# Varying a nanobody against a DUF2853 family protein

A helical methionine stands out on the surface of this target, a DUF2853 family protein: a hydrophobic side chain flanked in sequence by two acidic residues. All structures and binding effects described here are computed, not measured.

Target: MSKRDDLIAKYAADMKEKLGVTPDMELLTKVVIGCGPSIYNADGETVAGSDKTELERIRTSYLVKKLGLPDGPELSAAIDDVVAKYGSSNRNKYRAVVYYMLCTHFGKQSAYA

Starting nanobody: QVQLVESGGGLVQAGGSLRLSCAASGFTDSRALMNWFRRAPGKEREFVAAILWPDGNTFYTDSVQGRFTISRDHAKNTVSLQMNSLRPEDTAVYYCAAVDEEDGGYRSYWGQGTRVTVSA

Folding the sequences together gives this model.
Amino acid sequence: MSKRDDLIAKYAADMKEKLGVTPDMELLTKVVIGCGPSIYNADGETVAGSDKTELERIRTSYLVKKLGLPDGPELSAAIDDVVAKYGSSNRNKYRAVVYYMLCTHFGKQSAYA
Amino acid sequence: QVQLVESGGGLVQAGGSLRLSCAASGFTDSRALMNWFRRAPGKEREFVAAILWPDGNTFYTDSVQGRFTISRDHAKNTVSLQMNSLRPEDTAVYYCAAVDEEDGGYRSYWGQGTRVTVSA
């Protein structure tokens, strides 16, 4: 049994339970693969919503570099919104879920062609 | 060479049922994610249903939850979509799709599609 498939199922359930979203499973799978092996470690699997350095890395490395978005204030605003929707007290904000929600928010599914 | 071939589409009246089938061949790993998408006239392709290996966990878009059932026959290497209580808004070309993992990445495969028309 693949550890990645276990994570994908966990993330899909979490998205339904906490965000009210039933994910496109093809996109979620591609996002999980794209996160790389760091998601198998606790620090790499989750996003700390209060860690400004981490949120800036999401803006620059994911939104600008991977998704090809022009840098601007709407990027940080979208990150903050996704973190808030996931729940400010939620300690298990999964990186792949955050990345998925941002990808769909900006309509950049083509980055995962 | 990987191939996905859909069948089972057709014309059906609202409230009716259809069963779509997707024959998959040429995969090096039988654990590829298998799913269904659809494209209605003038709209973008949308996710419909997926089934994960090996536990067979299933996932559905909200508009088909409770009406559509995805299943996988591993021995025949097929994925099916049972569509019940069909509505005119289910009219679309339905695509079988797969994501096959490779080292450090993935590859996506798509069938040619099968047309489903639901008349009022």
């Amino acid at each position: 049994m693949s550890k990645r498939d276990d994570l994908i199922a966990k993330y899909a359930a979490d998205m339904k339970e906490k965000l009210g979203v039933t994910p496109d499973m093809e996109l979620l799978t591609k996002v999980v693969i794209g996160c790389g092996p760091s998601i198998y470690n606790a620090d790499g699997e989750t996003v700390a919503g209060s860690d400004k350095t981490e949120l800036e890395r999401i803006r620059t490395s994911y939104l600008v570099k991977k998704l090809g978005l022009p840098d601007g204030p709407e990027l940080s605003a979208a990150i903050d919104d996704v973190v808030a929707k996931y729940g400010s007290s939620n300690r298990n904000k999964y990186r792949a879920v955050v990345y998925y929600m941002l990808c769909t928010h900006f309509g950049k599914q083509s980055a995962y062609a | 060479q990987v191939q996905l071939v859909e069948s089972g589409g057709g014309l059906v009246q609202a409230g009716g049922s259809l069963r779509l089938s997707c024959a998959a061949s040429g995969f090096t790993d039988s654990r590829a994610l298998m799913n269904w998408f659809r494209r209605a006239p003038g709209k973008e392709r949308e996710f419909v249903a997926a089934i994960l290996w090996p536990d067979g966990n299933t996932f559905y878009t909200d508009s088909v939850q409770g009406r559509f059932t995805i299943s996988r026959d591993h021995a025949k290497n097929t994925v099916s979509l049972q569509m019940n209580s069909l509505r005119p808004e289910d009219t679309a070309v339905y695509y079988c799709a797969a994501v096959d993992e490779e080292d450090g990445g993935y590859r996506s495969y798509w069938g040619q599609g099968t047309r489903v028309t639901v008349s009022a």

Numbering runs sequentially along each chain, with no antibody scheme. The methionine is target Met25, initially contacted by binder Phe47, Ala50 and Phe59. Each round mutates the incumbent, the best design so far.

## Round 1: L33Y/Y106G

With L33Y/Y106G, predicted affinity falls sharply. In the incumbent, CDR1 Leu33 rests on target Thr29, while CDR3 Tyr106 lies against target Lys30 and Ile33 and hydrogen-bonds to the backbone of target Tyr112. The variant has no reliable pose. Crowding at one position and a lost aromatic ring at the other could both contribute.

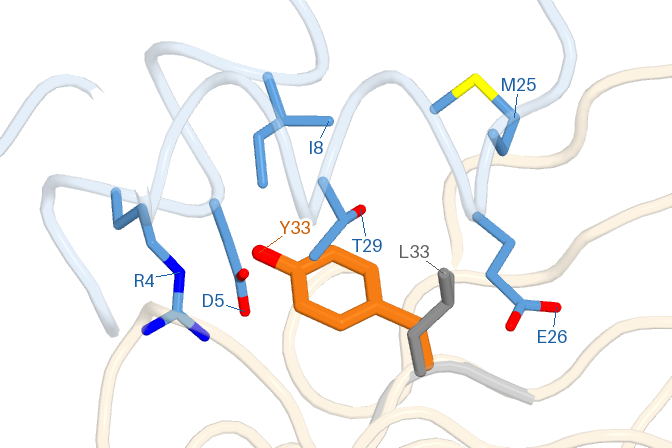
L33Y near target Met25, Glu26 and Thr29, with the old side chain gray, the new one orange and target residues blue. In every panel, a dashed line is a polar contact in that particular model; some don't hold up in repeat predictions, and the text doesn't count them.

## Round 2: N57L

Against the incumbent, N57L is predicted to underperform by a wide margin. CDR2 Asn57 only grazes target Ala9, yet with leucine the nanobody cannot be placed confidently. So slight a contact does not explain the loss.

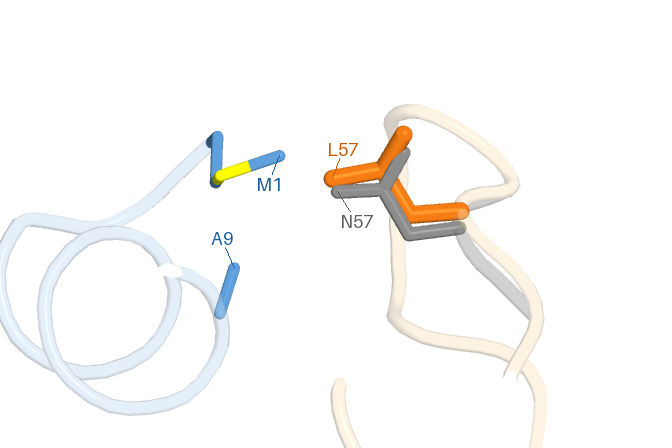
N57L beside target Met1 and Ala9.

## Round 3: L52K/D55G

If L52K/D55G is introduced, the computed verdict is severe impairment. In CDR2, Leu52 sits against target Ile8 and Ala9, and Asp55 lies near the like-charged target Asp6. No dependable pose emerges. Putting lysine's charge on a hydrophobic patch may outweigh any relief from removing the acid, and glycine may also loosen the loop.

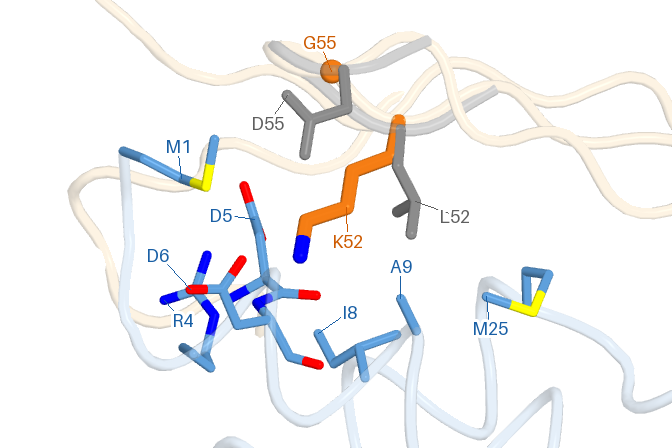
L52K/D55G overlaid on the incumbent's pose, near target Asp5, Asp6, Ile8 and Ala9.

## Round 4: N57R

Predicted binding with N57R improves greatly. Where asparagine hardly reached target Ala9, the long CDR2 arginine lies along target Asp5 and Ala9 and forms a salt bridge with target Asp6. Reach and positive charge plausibly suit this acidic stretch of helix, and neither asparagine nor leucine supplies them.

Binder Leu52 also gains contact with target Asp5, and binder Tyr106 packs against target Tyr112, although binder Asp55 now sits near the charge of target Asp5 too. N57R is carried forward in the new incumbent.

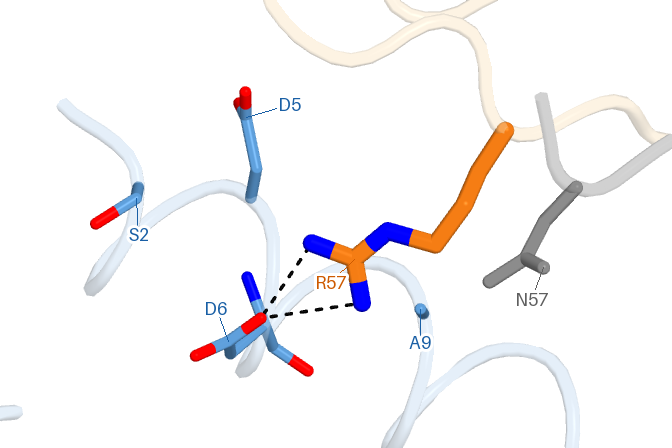
N57R with target Ser2, Asp5, Asp6 and Ala9.

## Round 5: L33I/D55T

With L33I/D55T, affinity is expected to drop steeply. The incumbent's Leu33 touches target Met25, Glu26 and Thr29, and its Asp55 contacts target Asp5. Both replacements branch close to the backbone, which could disturb the fit, but the pose is uncertain and this round cannot separate them.

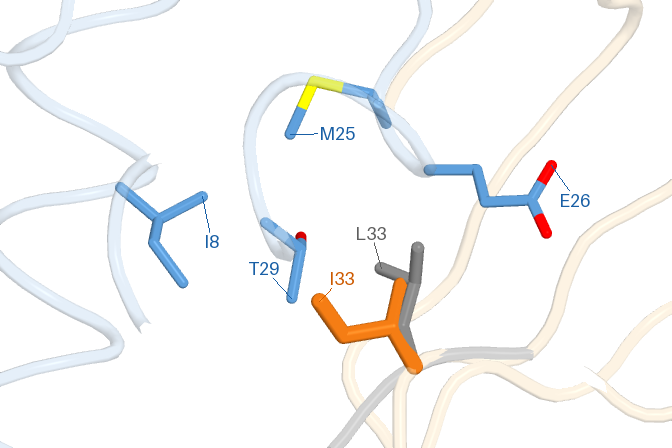
L33I overlaid near target Ile8, Met25, Glu26 and Thr29.

## Round 6: V99W

V99W ranks far below the incumbent in predicted binding. CDR3 Val99 fits against target Glu26 and Lys30. The variant yields no trustworthy complex, perhaps because the indole ring needs more room than this helix face allows.

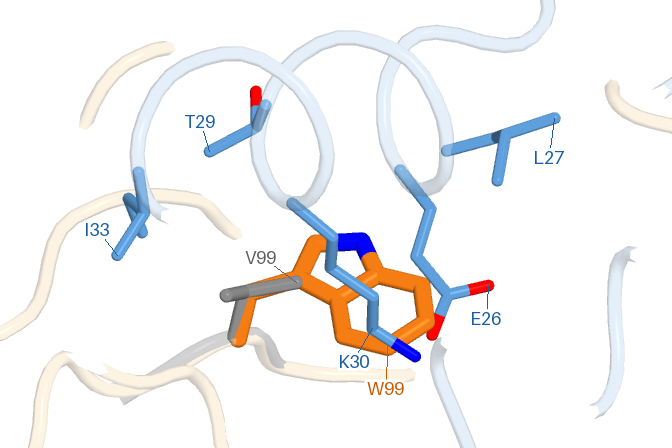
V99W overlaid near target Glu26, Thr29, Lys30 and Ile33.

## Round 7: L33H/R57N

If L33H/R57N is introduced, the prediction is much weaker binding. The binder gives up the arginine that pairs with target Asp6, and a polar ring replaces its leucine beside target Met25. No pose is secure. Round 4 suggests that the reversion is costly, leaving histidine's share unknown.

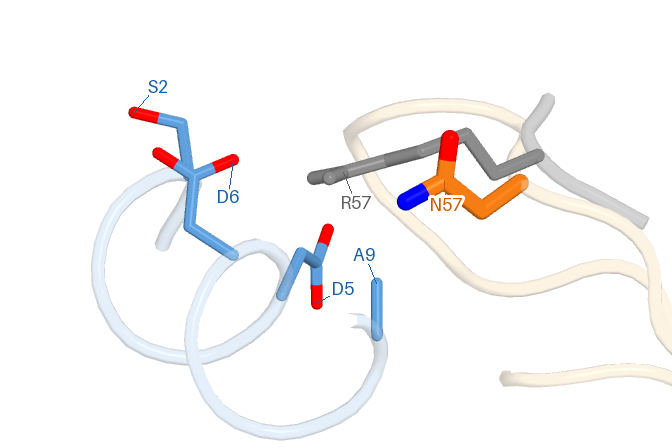
R57N overlaid near target Asp5, Asp6 and Ala9.

## Round 8: R57K/S108D

Modelled binding with R57K/S108D worsens greatly, with no convincing pose. Lysine keeps the charge facing target Asp6 but lacks arginine's broad hydrogen-bonding group. CDR3 Ser108 hydrogen-bonds to target Lys30; aspartate might pair with that lysine, but target Glu26, one helical turn away, could repel it. Either mutation may be responsible.

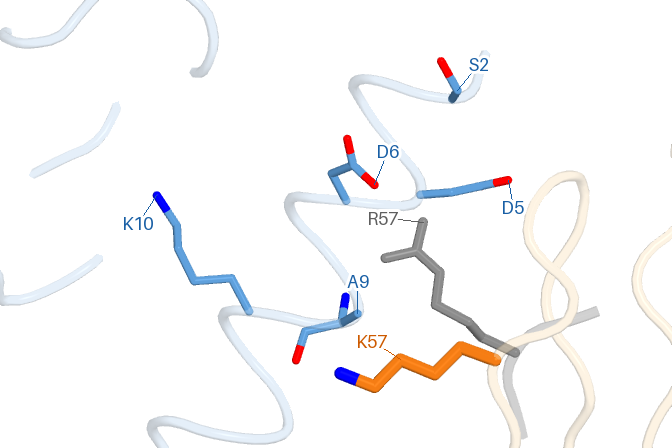
R57K overlaid near target Asp5, Asp6, Ala9 and Lys10.

## Round 9: L52I/F59W

With L52I/F59W, computed affinity decreases substantially. In CDR2, Ile52 keeps target Asp5 but loses target Ile8, while Trp59 retains phenylalanine's contacts with target Ala9, Ala12 and Met25. Binder Leu33 also loses target Glu26 and Thr29, suggesting that these changes of shape unsettle neighbouring packing.

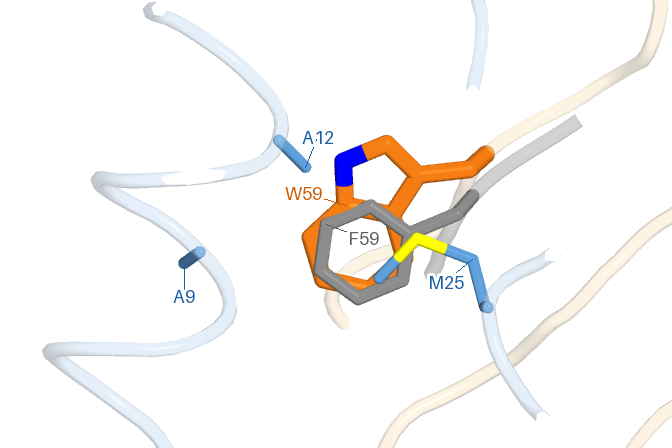
F59W with target Ala9, Ala12 and Met25.

## Round 10: F59T

F59T is predicted to trail the incumbent badly. Threonine still touches target Met25 but no longer reaches target Ala9 or Ala12, and the salt bridge from framework Asp62 to target Lys16 disappears. The small alanines apparently leave a shallow surface that a phenyl ring covers well.

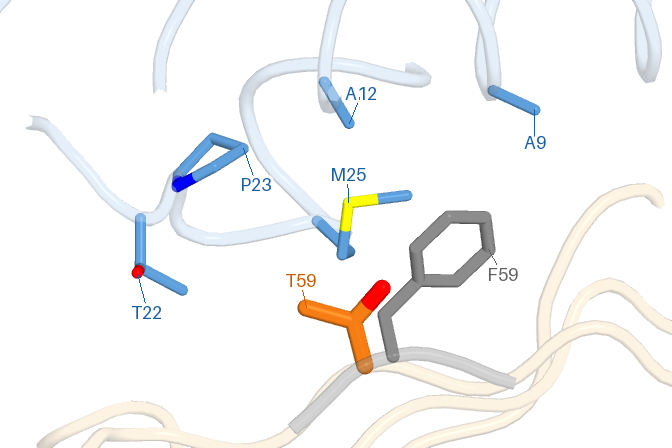
F59T with target Ala9, Ala12 and Met25.

## Round 11: V99Q

If V99Q is introduced, the modelled verdict is a large impairment. Glutamine could in principle hydrogen-bond to valine's neighbours, target Glu26 and Lys30, yet no reliable pose results. Together with the tryptophan result, this suggests a need for a compact side chain.

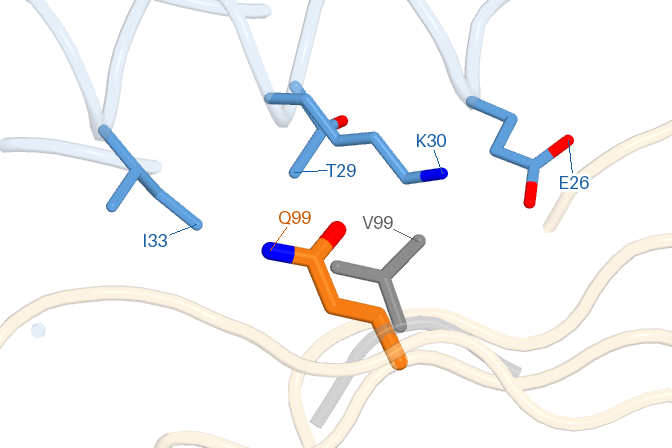
V99Q overlaid near target Glu26, Thr29 and Lys30.

## Round 12: L33I/S108D

Predicted binding with L33I/S108D deteriorates sharply, and placement is uncertain. The pair alters the leucine against target Met25, Glu26 and Thr29 and the serine bonded to target Lys30. Each mutation has appeared in another losing pair, but neither is tested alone.

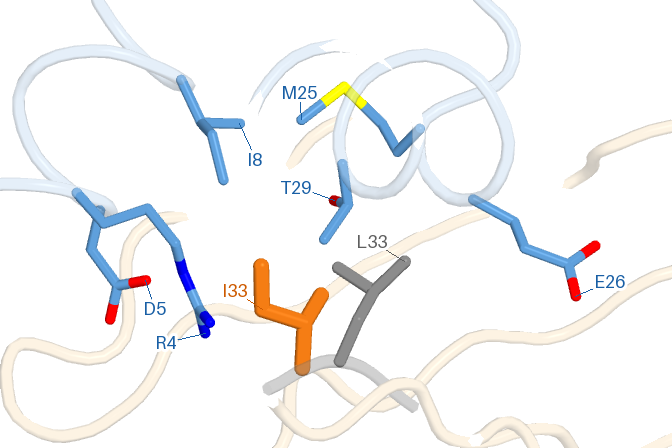
L33I with target Ile8, Met25, Glu26 and Thr29.

## Round 13: F59G/S108E

With F59G/S108E, affinity is expected to fall heavily. Glycine removes the ring covering target Ala9, Ala12 and Met25, and a longer, charged glutamate replaces the serine at target Lys30. The pose is unresolved. Given round 10, losing the ring may be enough.

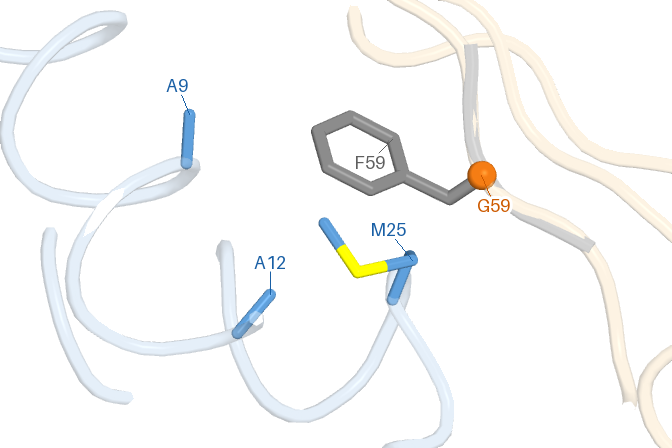
F59G overlaid near target Ala9, Ala12 and Met25.

## Round 14: L33S/V99T

Against the incumbent, L33S/V99T is computed to bind far less well. The nanobody adopts a different pose: its Ser33 hydrogen-bonds to target Glu74, and its Thr99 touches target Pro73 and Glu74. Making two hydrophobic residues polar probably weakens their hold on the target helix around Glu26.

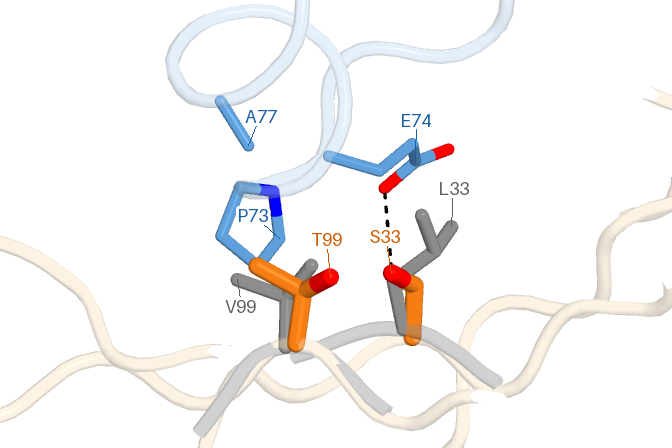
L33S/V99T with the old binder laid onto the new pose, near target Pro73, Glu74 and Ala77.

## Round 15: P54S/G105K

If P54S/G105K is introduced, the predicted verdict is improvement. CDR2 Pro54 only brushes target Asp5, whereas serine hydrogen-bonds to it, although binder Arg57 loses its packing there. CDR3 position 105 scarcely meets target Ile33 as either glycine or lysine. The new bond is a plausible explanation, but added charge or altered loop flexibility may contribute. Both mutations join N57R in the incumbent.

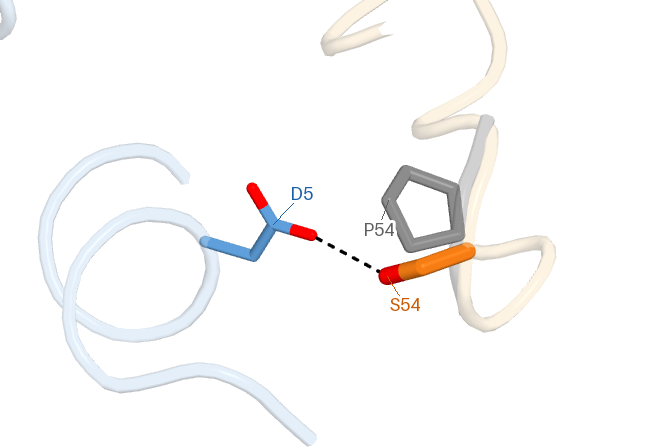
P54S beside target Asp5.

## Round 16: A50H

Computed binding with A50H worsens greatly. The methyl group of CDR2 Ala50 sits directly against target Met25. Histidine gives no credible pose, probably because its ring is too large or too polar for that space.

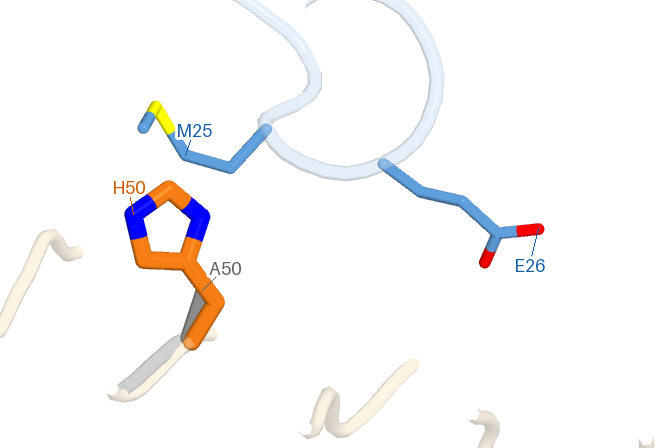
A50H overlaid near target Met25 and Glu26.

## Round 17: D55T

With D55T, predicted affinity stays about the same. Threonine removes the negative charge near target Asp5 and Asp6, contacts target Ser2 and Asp5, and hydrogen-bonds to the latter through both backbone and side chain. Binder Ser54 loses its own bond to that aspartate, so the effects may cancel. The incumbent keeps Asp55. This result also points toward L33I as the trouble in round 5, though the background differs.

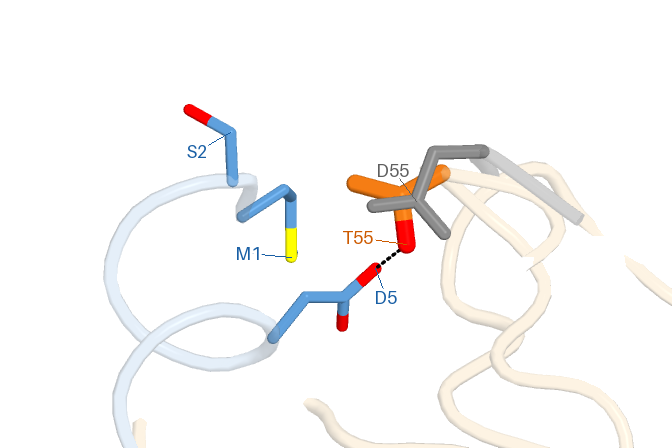
D55T with target Met1, Ser2 and Asp5.

## The resulting design

The best design is the round 15 incumbent, N57R/P54S/G105K. It has a confidently modelled interface and is predicted to bind far better than the start.

Final nanobody: QVQLVESGGGLVQAGGSLRLSCAASGFTDSRALMNWFRRAPGKEREFVAAILWSDGRTFYTDSVQGRFTISRDHAKNTVSLQMNSLRPEDTAVYYCAAVDEEDGKYRSYWGQGTRVTVSA

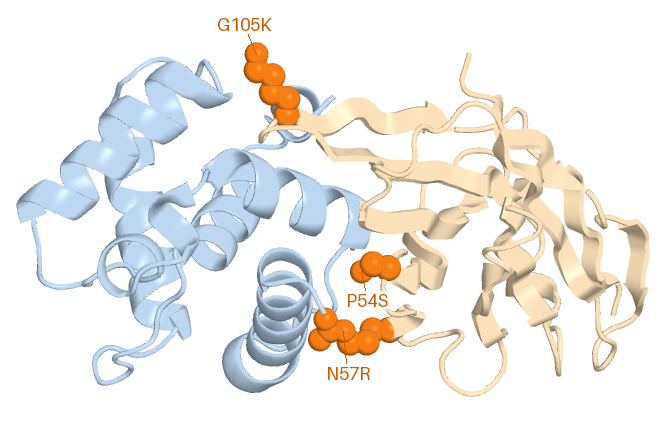
The final complex, with the target pale blue, the binder pale orange and the N57R/P54S/G105K side chains as orange spheres.

## What this target wants

The predictions favor a closely fitted hydrophobic core around target Met25 and the adjoining helix faces: leucine at binder positions 33 and 52, small Ala50, aromatic Phe59 and compact Val99. The evidence is most direct for the last three, which are each mutated alone.

Around that core, they favor binder Arg57 facing target Asp6, and binder Ser54 together with Lys105. The best model also keeps salt bridges from binder Asp62 and Glu101 to target Lys16 and Arg4, respectively, and has binder Tyr106 and Ser108 at target Lys30, though their individual contributions are untested.

The predictions argue against bulkier residues at binder positions 50 and 99, a small one at 59, and leucine at 57. More tentatively, they disfavor replacing binder Leu33, Leu52 or Tyr106, or placing an acid at position 108.